Interviewer: The starting design is an antibody Fv against a bacterial DUF5615 domain-containing protein.

Target: MIKFLADENFNNQIVRGILRQNPDIDLVRVQDVNLSGFDDPTVLDWAAKQERIVLTHDVATMITFAYQRIQVGLSMPGLFEVSRRVPVGLAIEEIILIAECSLEGEWEGQVRFLPLR

Starting design: VH: QVQLVQSGAEVKKPGSSVKVSCKASGGSFSEYPISWVRQAPGQGLEWMGGILPLLDVTNYAQKFQGRVTITADESTSTAYMELSSLRSEDTAVYYCARDGFGIIGGIIRVDDADIIWGQGTTVTVSS VL: QSALTQPASVSASPGQSITISCTGTSSNIGGGFGVSWYQQHPGKAPKLLIFDVSKRPSGVSHRFSGSKSGNTASLTISGLQAEDEADYYCSSLIPGLKIVFGTGTKVTVL

This is the structural model for those sequences.
């Protein structure tokens, strides 16, 4: 099953809603793993080593560091942006669907804007 | 064979604004950052800002923050750069350039075929 | 972000090799972000010579090569020819999809 890391500023209502609807989903927050206040390269490196897709509301700076990882041959399991304009319920449904329906490694090297298409 | 075609030369008065267009043809548009770069006579290249339409990301160099606006129209595959409150030192050739870094089908890629410069647009600011 | 530092000019005779340095910081050149090199003849748009530190586009002569060590990228032009007389610029991607350019180097073929 796909694993996630929610960025420090990711909406906690979405995190809680995901875990309430499917408690088997492996989703942790940056603050839960002692990464509070760490820079984007450190967060991305930790996520990659844990084989986790990063969830964020602000992809602008993270995408440059995701690019850097790919350029030097490092793993980037995935980076998903959810706009703050997306209703919480829709974000929850979309992420649960991805977690339940995706193959392992399917999102390697990908940056996606949610909801998909 | 992607091409970037810019709008024609402009002569402007101090205090006015200029809006330069950059049309991409022959390929994908929204998945690539488009940068605006200027070159004053006898000077080097200076990055002004850029846009990645797919992710709705726009960033500006600090020097131009507040005077430059960069936009994109995905339906026409055209980027725009508007520089306001023009002064004589804004006289330059203005280029759009598409970076080789793109997000194609969700995948981050770098490809030499995707690094393209427009032909440049001369903007002259004179009284 | 300050411009990347390049020598103002470099000159050599035909057939010789030259190396142009491009020095930045750990936030740009040293940060593992892409480095590009451009050639510009007078009155022309810049032309890509090297991308991603050392990769050469198709149609670009093997006489051009790129490398990086620490905070310094280098462009080497071997077998210098008259048409290599031009201005050369490096650039680096930096966080936020921003780009910083080098100060430029005029190459003169003696």
């Amino acid at each position: 099953m796909i694993k996630f890391l929610a960025d420090e500023n990711f909406n906690n209502q979405i995190v809680r809603g995901i875990l309430r609807q499917n408690p088997d989903i492996d989703l942790v927050r940056v603050q839960d793993v002692n990464l509070s206040g760490f820079d984007d390269p450190t967060v991305l490196d930790w996520a990659a080593k844990q084989e986790r897709i990063v969830l964020t509301h602000d992809v602008a700076t993270m995408i440059t560091f995701a690019y850097q990882r790919i350029q030097v041959g490092l793993s980037m399991p995935g980076l998903f942006e959810v706009s703050r304009r997306v209703p919480v319920g829709l974000a929850i449904e979309e992420i649960i669907l991805i977690a339940e329906c995706s193959l392992e490694g399917e999102w390697e090297g990908q940056v996606r804007f949610l909801p998909l298409r | 064979q992607v091409q970037l075609v810019q709008s024609g030369a402009e002569v402007k008065k101090p205090g006015s604004s200029v809006k330069v267009s950059c049309k991409a043809s022959g390929g994908s548009f929204s998945e690539y950052p488009i940068s605006w770069v200027r070159q004053a006579p006898g000077q080097g290249l200076e990055w002004m800002g850029g846009i990645l339409p797919l992710l709705d990301v726009t960033n500006y160099a600090q020097k131009f923050q507040g005077r430059v606006t960069i936009t994109a129209d995905e339906s026409t595959s055209t980027a725009y750069m508007e520089l306001s409150s023009l002064r004589s030192e804004d006289t330059a050739v203005y280029y759009c350039a598409r970076d080789g870094f793109g997000i194609i089908g969700g995948i981050i890629r770098v490809d030499d075929a995707d690094i393209i410069w427009g032909q440049g647009t001369t903007v002259t600011v004179s009284s | 972000q300050s411009a990347l530092t390049q020598p103002a000019s470099v000159s050599a005779s035909p057939g010789q090799s030259i190396t142009i340095s491009c020095t930045g910081t750990s936030s740009n050149i040293g940060g593992g972000f892409g480095v590009s090199w451009y050639q510009q003849h007078p009155g022309k748009a810049p032309k890509l010579l090297i991308f991603d530190v050392s990769k050469r586009p198709s149609g670009v002569s093997h006489r051009f090569s790129g490398s990086k060590s620490g905070n310094t990228a280098s462009l080497t032009i071997s077998g210098l020819q008259a048409e290599d007389e031009a201005d050369y610029y490096c650039s680096s991607l930096i966080p936020g999809l921003k780009i910083v350019f080098g100060t430029g180097t005029k190459v003169t073929v003696l």

How does it sit?

Designer: Mostly on hydrophobic side chains. Binder residues carry VH or VL here, the rest are the target's, and numbering is sequential along each chain. In CDR-H3, VH F101, VH I103 and VH I108 cover a patch spanning helical I63 and Y67 and strand residue V111. CDR-H2 reaches F113, while the VL loops lie along the helix around T64 and Q68. The structures, like every gain, loss or tie described here, are computed rather than measured.

Interviewer: What do VH I107F and VL G32L do?

Designer: Predicted affinity is higher, and this mutant becomes the parent, the best design so far. VH F107 extends its contact from Q110 to G109. VL L32 rests against Q68 and V72, where glycine only grazed the helix, although VL G31 loses its backbone hydrogen bond to Q68. Either larger side chain could help by burying more surface.

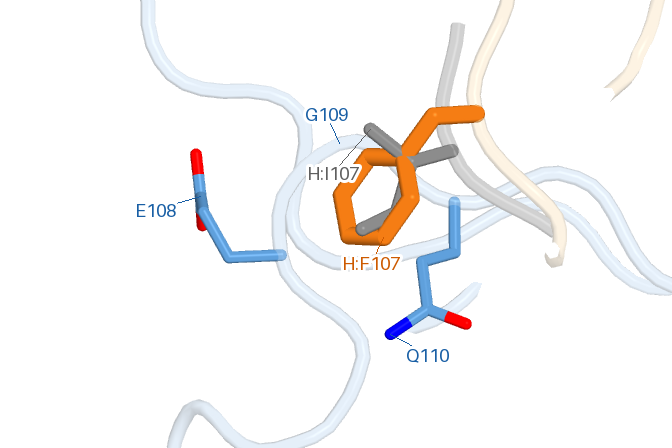
VH I107F beside target E108, G109 and Q110, with the old side chain gray, the new one orange and target residues blue. Only one of the repeated predictions is pictured each time, with dashes for its possible hydrogen bonds; the text counts only contacts that most of the models share.

Interviewer: And VL L32F with VL L93F?

Designer: The pair outperforms the parent in silico and is kept. VL F32 holds Q68 but lets go of V72, while VL F93 firms up a faint contact with T64. VL P95 also meets T64, and the VL G31 hydrogen bond returns. The helix seems better enclosed, though neither ring can be credited alone.

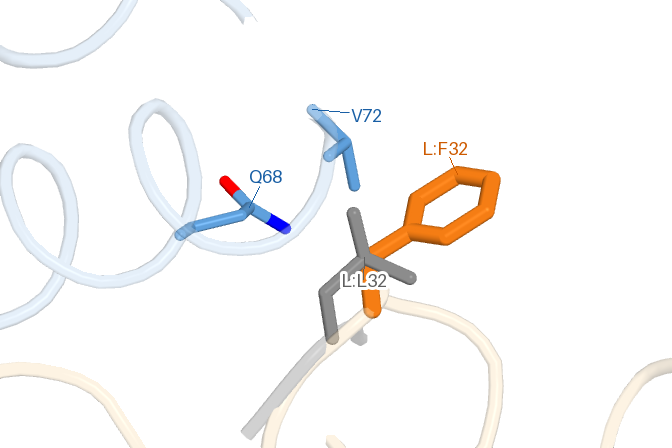
VL L32F with target Q68 and V72.

Interviewer: What about VH L54F, VH F101I and VL G96L?

Designer: Predicted affinity is far lower, with no reliable placement on the target. In the parent, VH L54 brushes F113, VH F101 covers I63 and Y67, and the VL G96 backbone hydrogen-bonds to T64. Losing the ring or crowding the glycine site could be responsible.

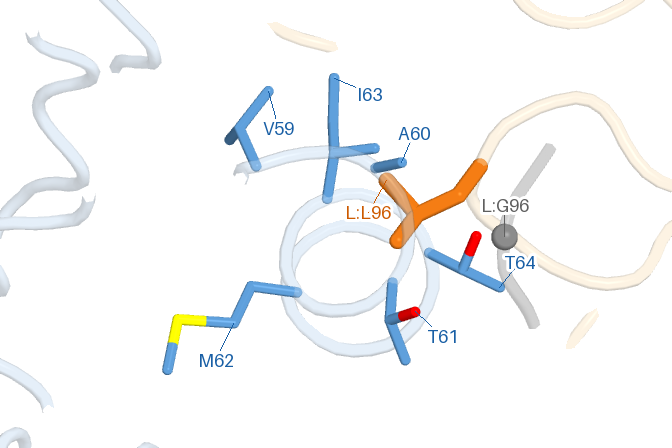
VL G96L laid onto the parent's pose, near target V59 through T64.

Interviewer: How do VH I108V and VL G31I fare?

Designer: They underperform in silico. VH I108 reaches A66, Y67, I70 and V111, whereas the shorter valine retains only Y67. VL I31 gives up the backbone hydrogen bond to Q68 for a glancing touch. Both losses plausibly matter.

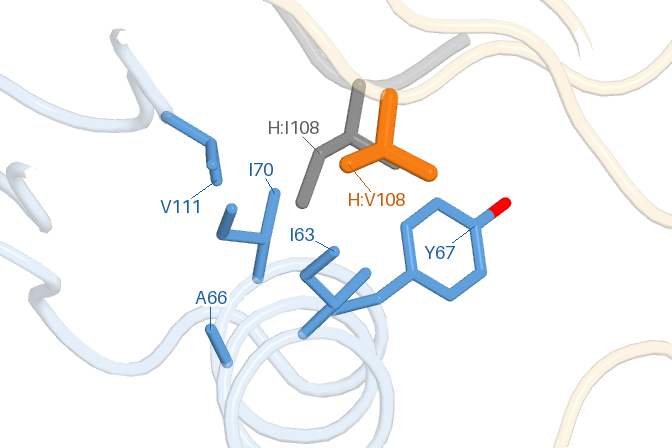
VH I108V among target I63, A66, Y67, I70 and V111.

Interviewer: And VH L55P, VH I115F and VL G34S?

Designer: Predicted affinity is higher, so all three carry forward. VH P55 keeps F113 but drops leucine's contacts with V59 and V111, and VH I103 now reaches F113. VL S34 just brushes Y67, and VH position 115 has no lasting contact before or after. These contacts don't clearly explain the gain.

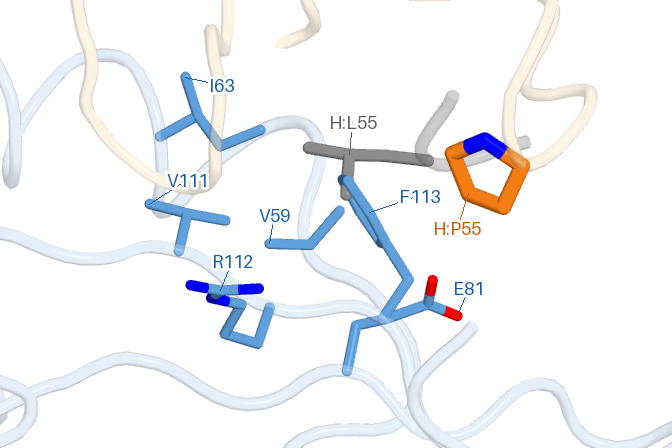
VH L55P near target V59, V111 and F113.

Interviewer: What does VH G105Q do alone?

Designer: Predicted affinity is about level, and the parent stays. The hydrogen bond to R112 comes from the backbone, so glutamine makes it just as glycine does.

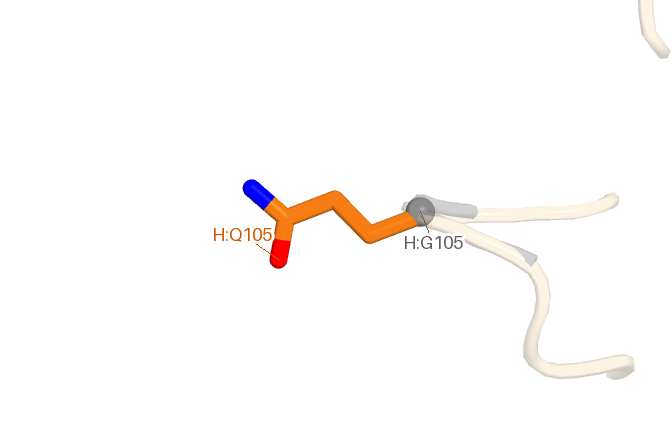
Close-up of VH G105Q.

Interviewer: What about VL F32N with VL F33N?

Designer: This mutant underperforms in silico. VL N32 hydrogen-bonds to Q68 where the ring lay against Q68 and V72. VL position 33 shifts its light contacts from T64, F65 and Q68 to Q71 and V72. The new bond apparently cannot make up for removing both rings.

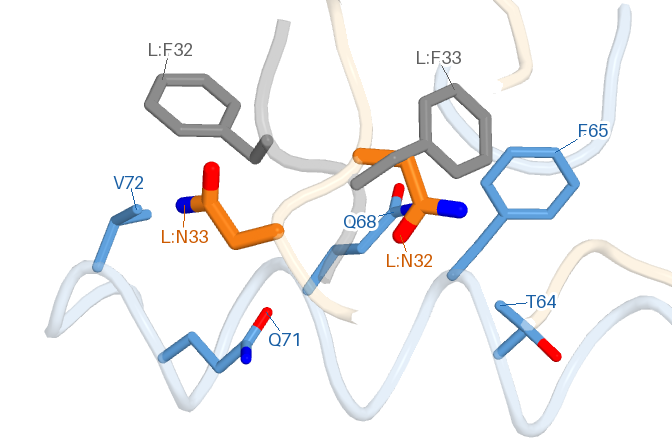
VL F32N and VL F33N along target T64, F65, Q68, Q71 and V72.

Interviewer: And VH G105L?

Designer: Predicted affinity is much lower, and the pose is too uncertain to tell whether the backbone bond to R112 survives. Since glutamine is tolerated, leucine's branching or greasiness is a likelier cause than the loss of glycine.

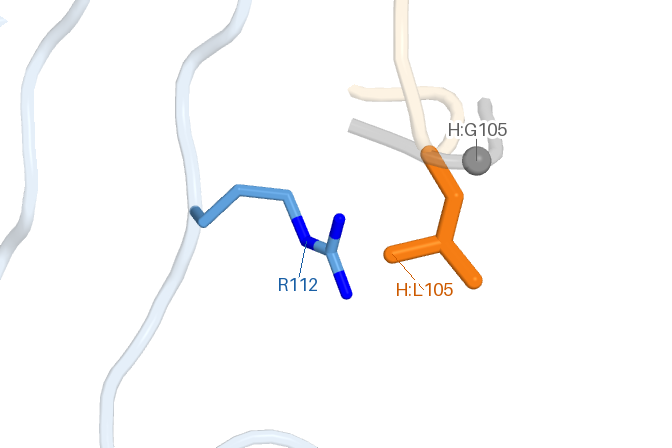
VH G105L beside target R112.

Interviewer: How about VH L54F with VH I103R?

Designer: It underperforms badly in silico, with no dependable pose. The parent sets VH L54 against R117 and VH I103 against I63, V111 and F113. Burying a charge in that nonpolar patch is probably costly, but VH L54F appears in an earlier poor mutant too and may contribute.

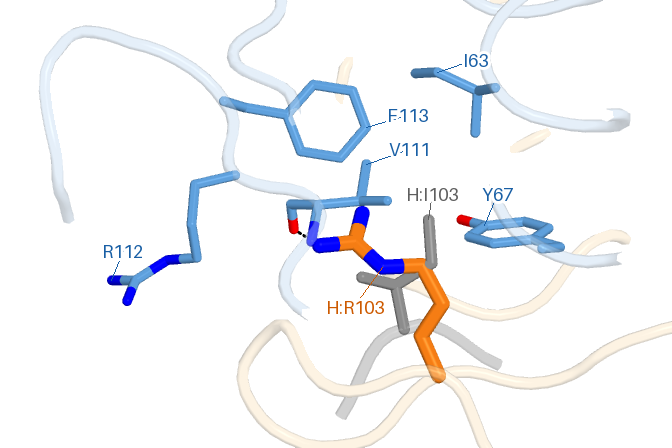
VH I103R near target I63, Y67, V111, R112 and F113.

Interviewer: What happens with VL L97V?

Designer: Predicted affinity is far lower. Valine keeps leucine's contact with A60 and even adds a backbone hydrogen bond to T64, while VH G105 loses its bond to R112. The contacts don't account for so large a drop.

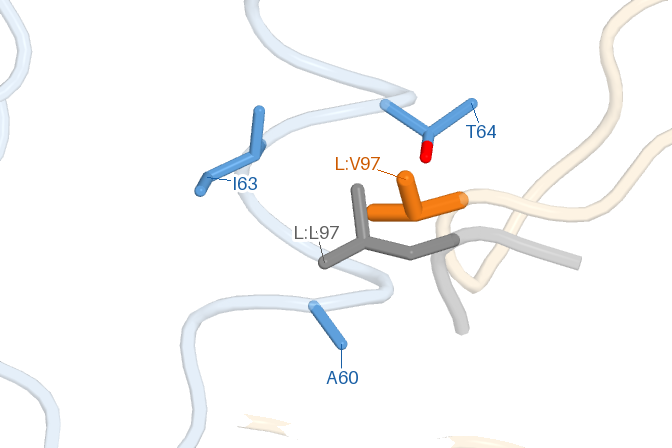
VL L97V with target A60, I63 and T64.

Interviewer: And VH I103A?

Designer: In silico it underperforms by a wide margin, and its placement is unresolved. Alanine is presumably too short to bridge I63, V111 and F113 as isoleucine does. This lone edit shows that the position matters in itself.

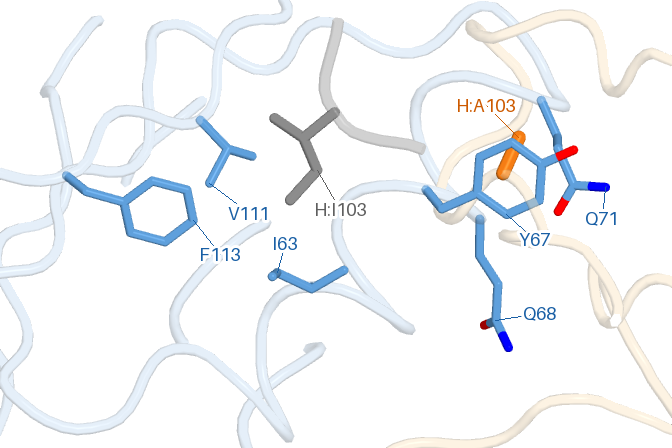
VH I103A laid onto the parent's pose, near target I63, V111 and F113.

Interviewer: What of VH F115H, VL F32N and VL I94L?

Designer: They roughly tie the parent in silico and aren't kept. VH H115 stays off the target, and VL position 94 still only skims T64. VL N32 trades ring packing for a backbone hydrogen bond to Q68, while VL F33 settles onto T64, F65 and Q68, perhaps compensating.

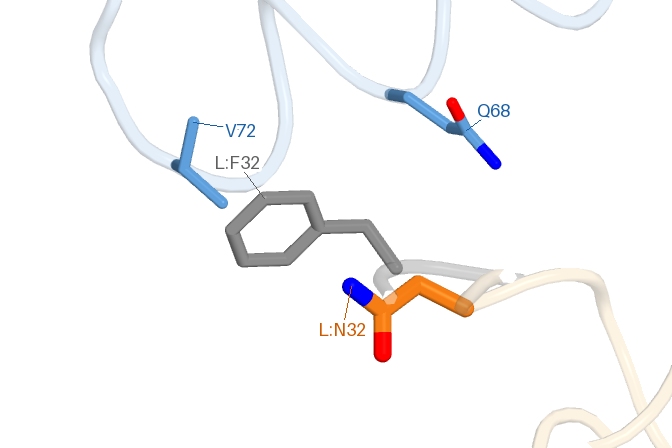
VL F32N beside target Q68 and V72.

Interviewer: And VH G105D, VL F33W and VL P95V?

Designer: Predicted affinity is essentially unchanged, so the parent stands. VH D105 preserves the backbone bond to R112. VL W33 presses more closely on T64 and F65, while VL V95 keeps F65 but loses T61 and T64. Gains and losses may cancel.

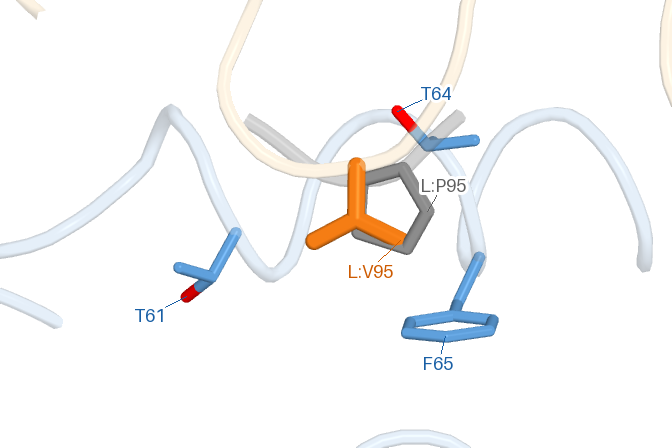
VL P95V with target T61, T64 and F65.

Interviewer: How does VH P55A with VL F33N compare?

Designer: It comes out about even in silico and is set aside. Alanine meets F113 as proline does, and VL N33 swaps the ring's faint helix contacts for one with Q71. That ring looks dispensable while VL F32 remains.

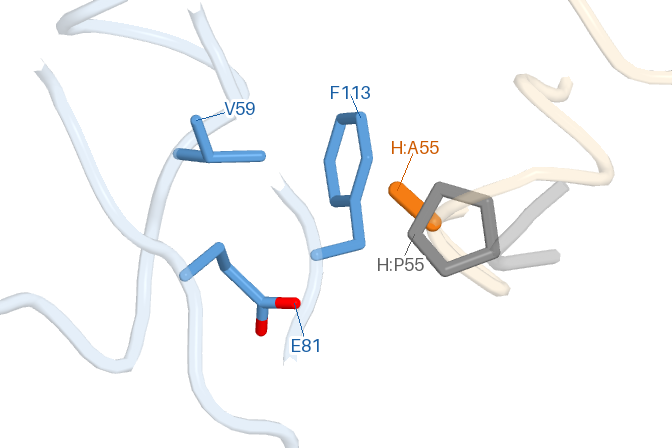
VH P55A near target V59, E81 and F113.

Interviewer: And VH P55G?

Designer: Predicted affinity is higher, making this the parent. Glycine only grazes E81 and F113, but VH L52 now lies against F113. Removing proline may give the loop the room or flexibility to bring that leucine in.

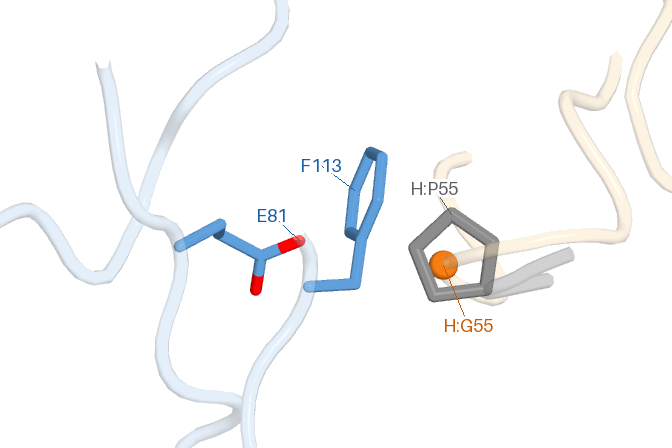
VH P55G beside target E81 and F113.

Interviewer: What about VH I108W, VL I94Y and VL P95S?

Designer: The mutant underperforms heavily in silico and yields no trustworthy pose. Tryptophan may be too bulky where VH I108 fits against A66, Y67 and V111. Serine may forfeit the packing of VL P95 on T61, T64 and F65, and tyrosine adds bulk where VL I94 skims T64. Their effects can't be separated.

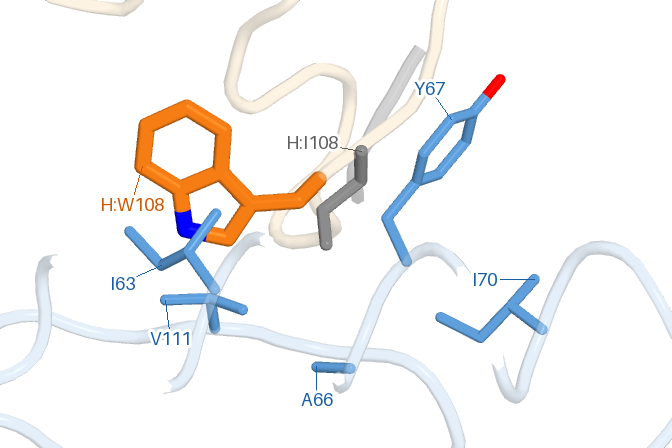
VH I108W laid onto the parent's pose, among target A66, Y67, I70 and V111.

Interviewer: Which design is best overall?

Designer: The VH P55G mutant, whose predicted affinity is far higher than the starting design's, with a confidently modelled interface. Relative to the start, it carries VH L55G, VH I107F, VH I115F, VL G32F, VL G34S and VL L93F.

Final design: VH: QVQLVQSGAEVKKPGSSVKVSCKASGGSFSEYPISWVRQAPGQGLEWMGGILPLGDVTNYAQKFQGRVTITADESTSTAYMELSSLRSEDTAVYYCARDGFGIIGGFIRVDDADFIWGQGTTVTVSS VL: QSALTQPASVSASPGQSITISCTGTSSNIGGFFSVSWYQQHPGKAPKLLIFDVSKRPSGVSHRFSGSKSGNTASLTISGLQAEDEADYYCSSFIPGLKIVFGTGTKVTVL

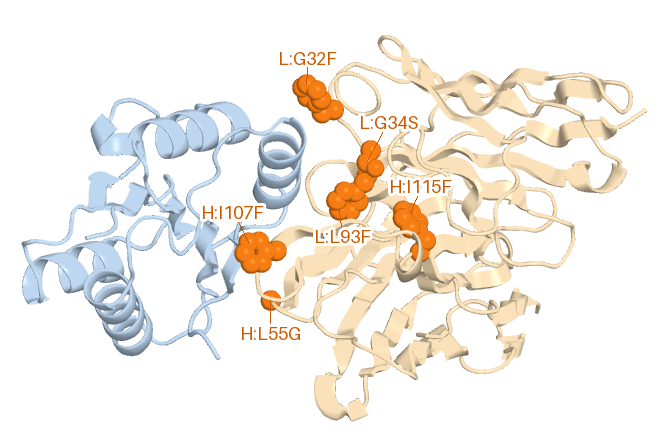
The final complex, target pale blue and binder pale orange, with side chains that differ from the start as orange spheres.

Interviewer: So what does this target want from a binder?

Designer: The predictions favor fitted hydrophobic cover over I63, Y67, V111 and F113, from isoleucines at VH 103 and VH 108 and phenylalanine at VH 101. Alongside, the backbones of VH G105 and VH G106 bond to the target strand, and VH F107 covers G109 and Q110. On the helix side, they favor a ring at VL 32 and keeping VL P95 and VL L97. Glycine suits VH 55, leaving F113 to neighboring leucines. The final model also has salt bridges from VH D56 to R85 and VH E74 to R117, which no edit probes.

The predictions argue against shortening VH I103 or VL L97, and against leucine at VH 105. Less certainly, because those edits come in combinations, they disfavor charging VH 103, resizing VH I108, and stripping the rings from both VL F32 and VL F33.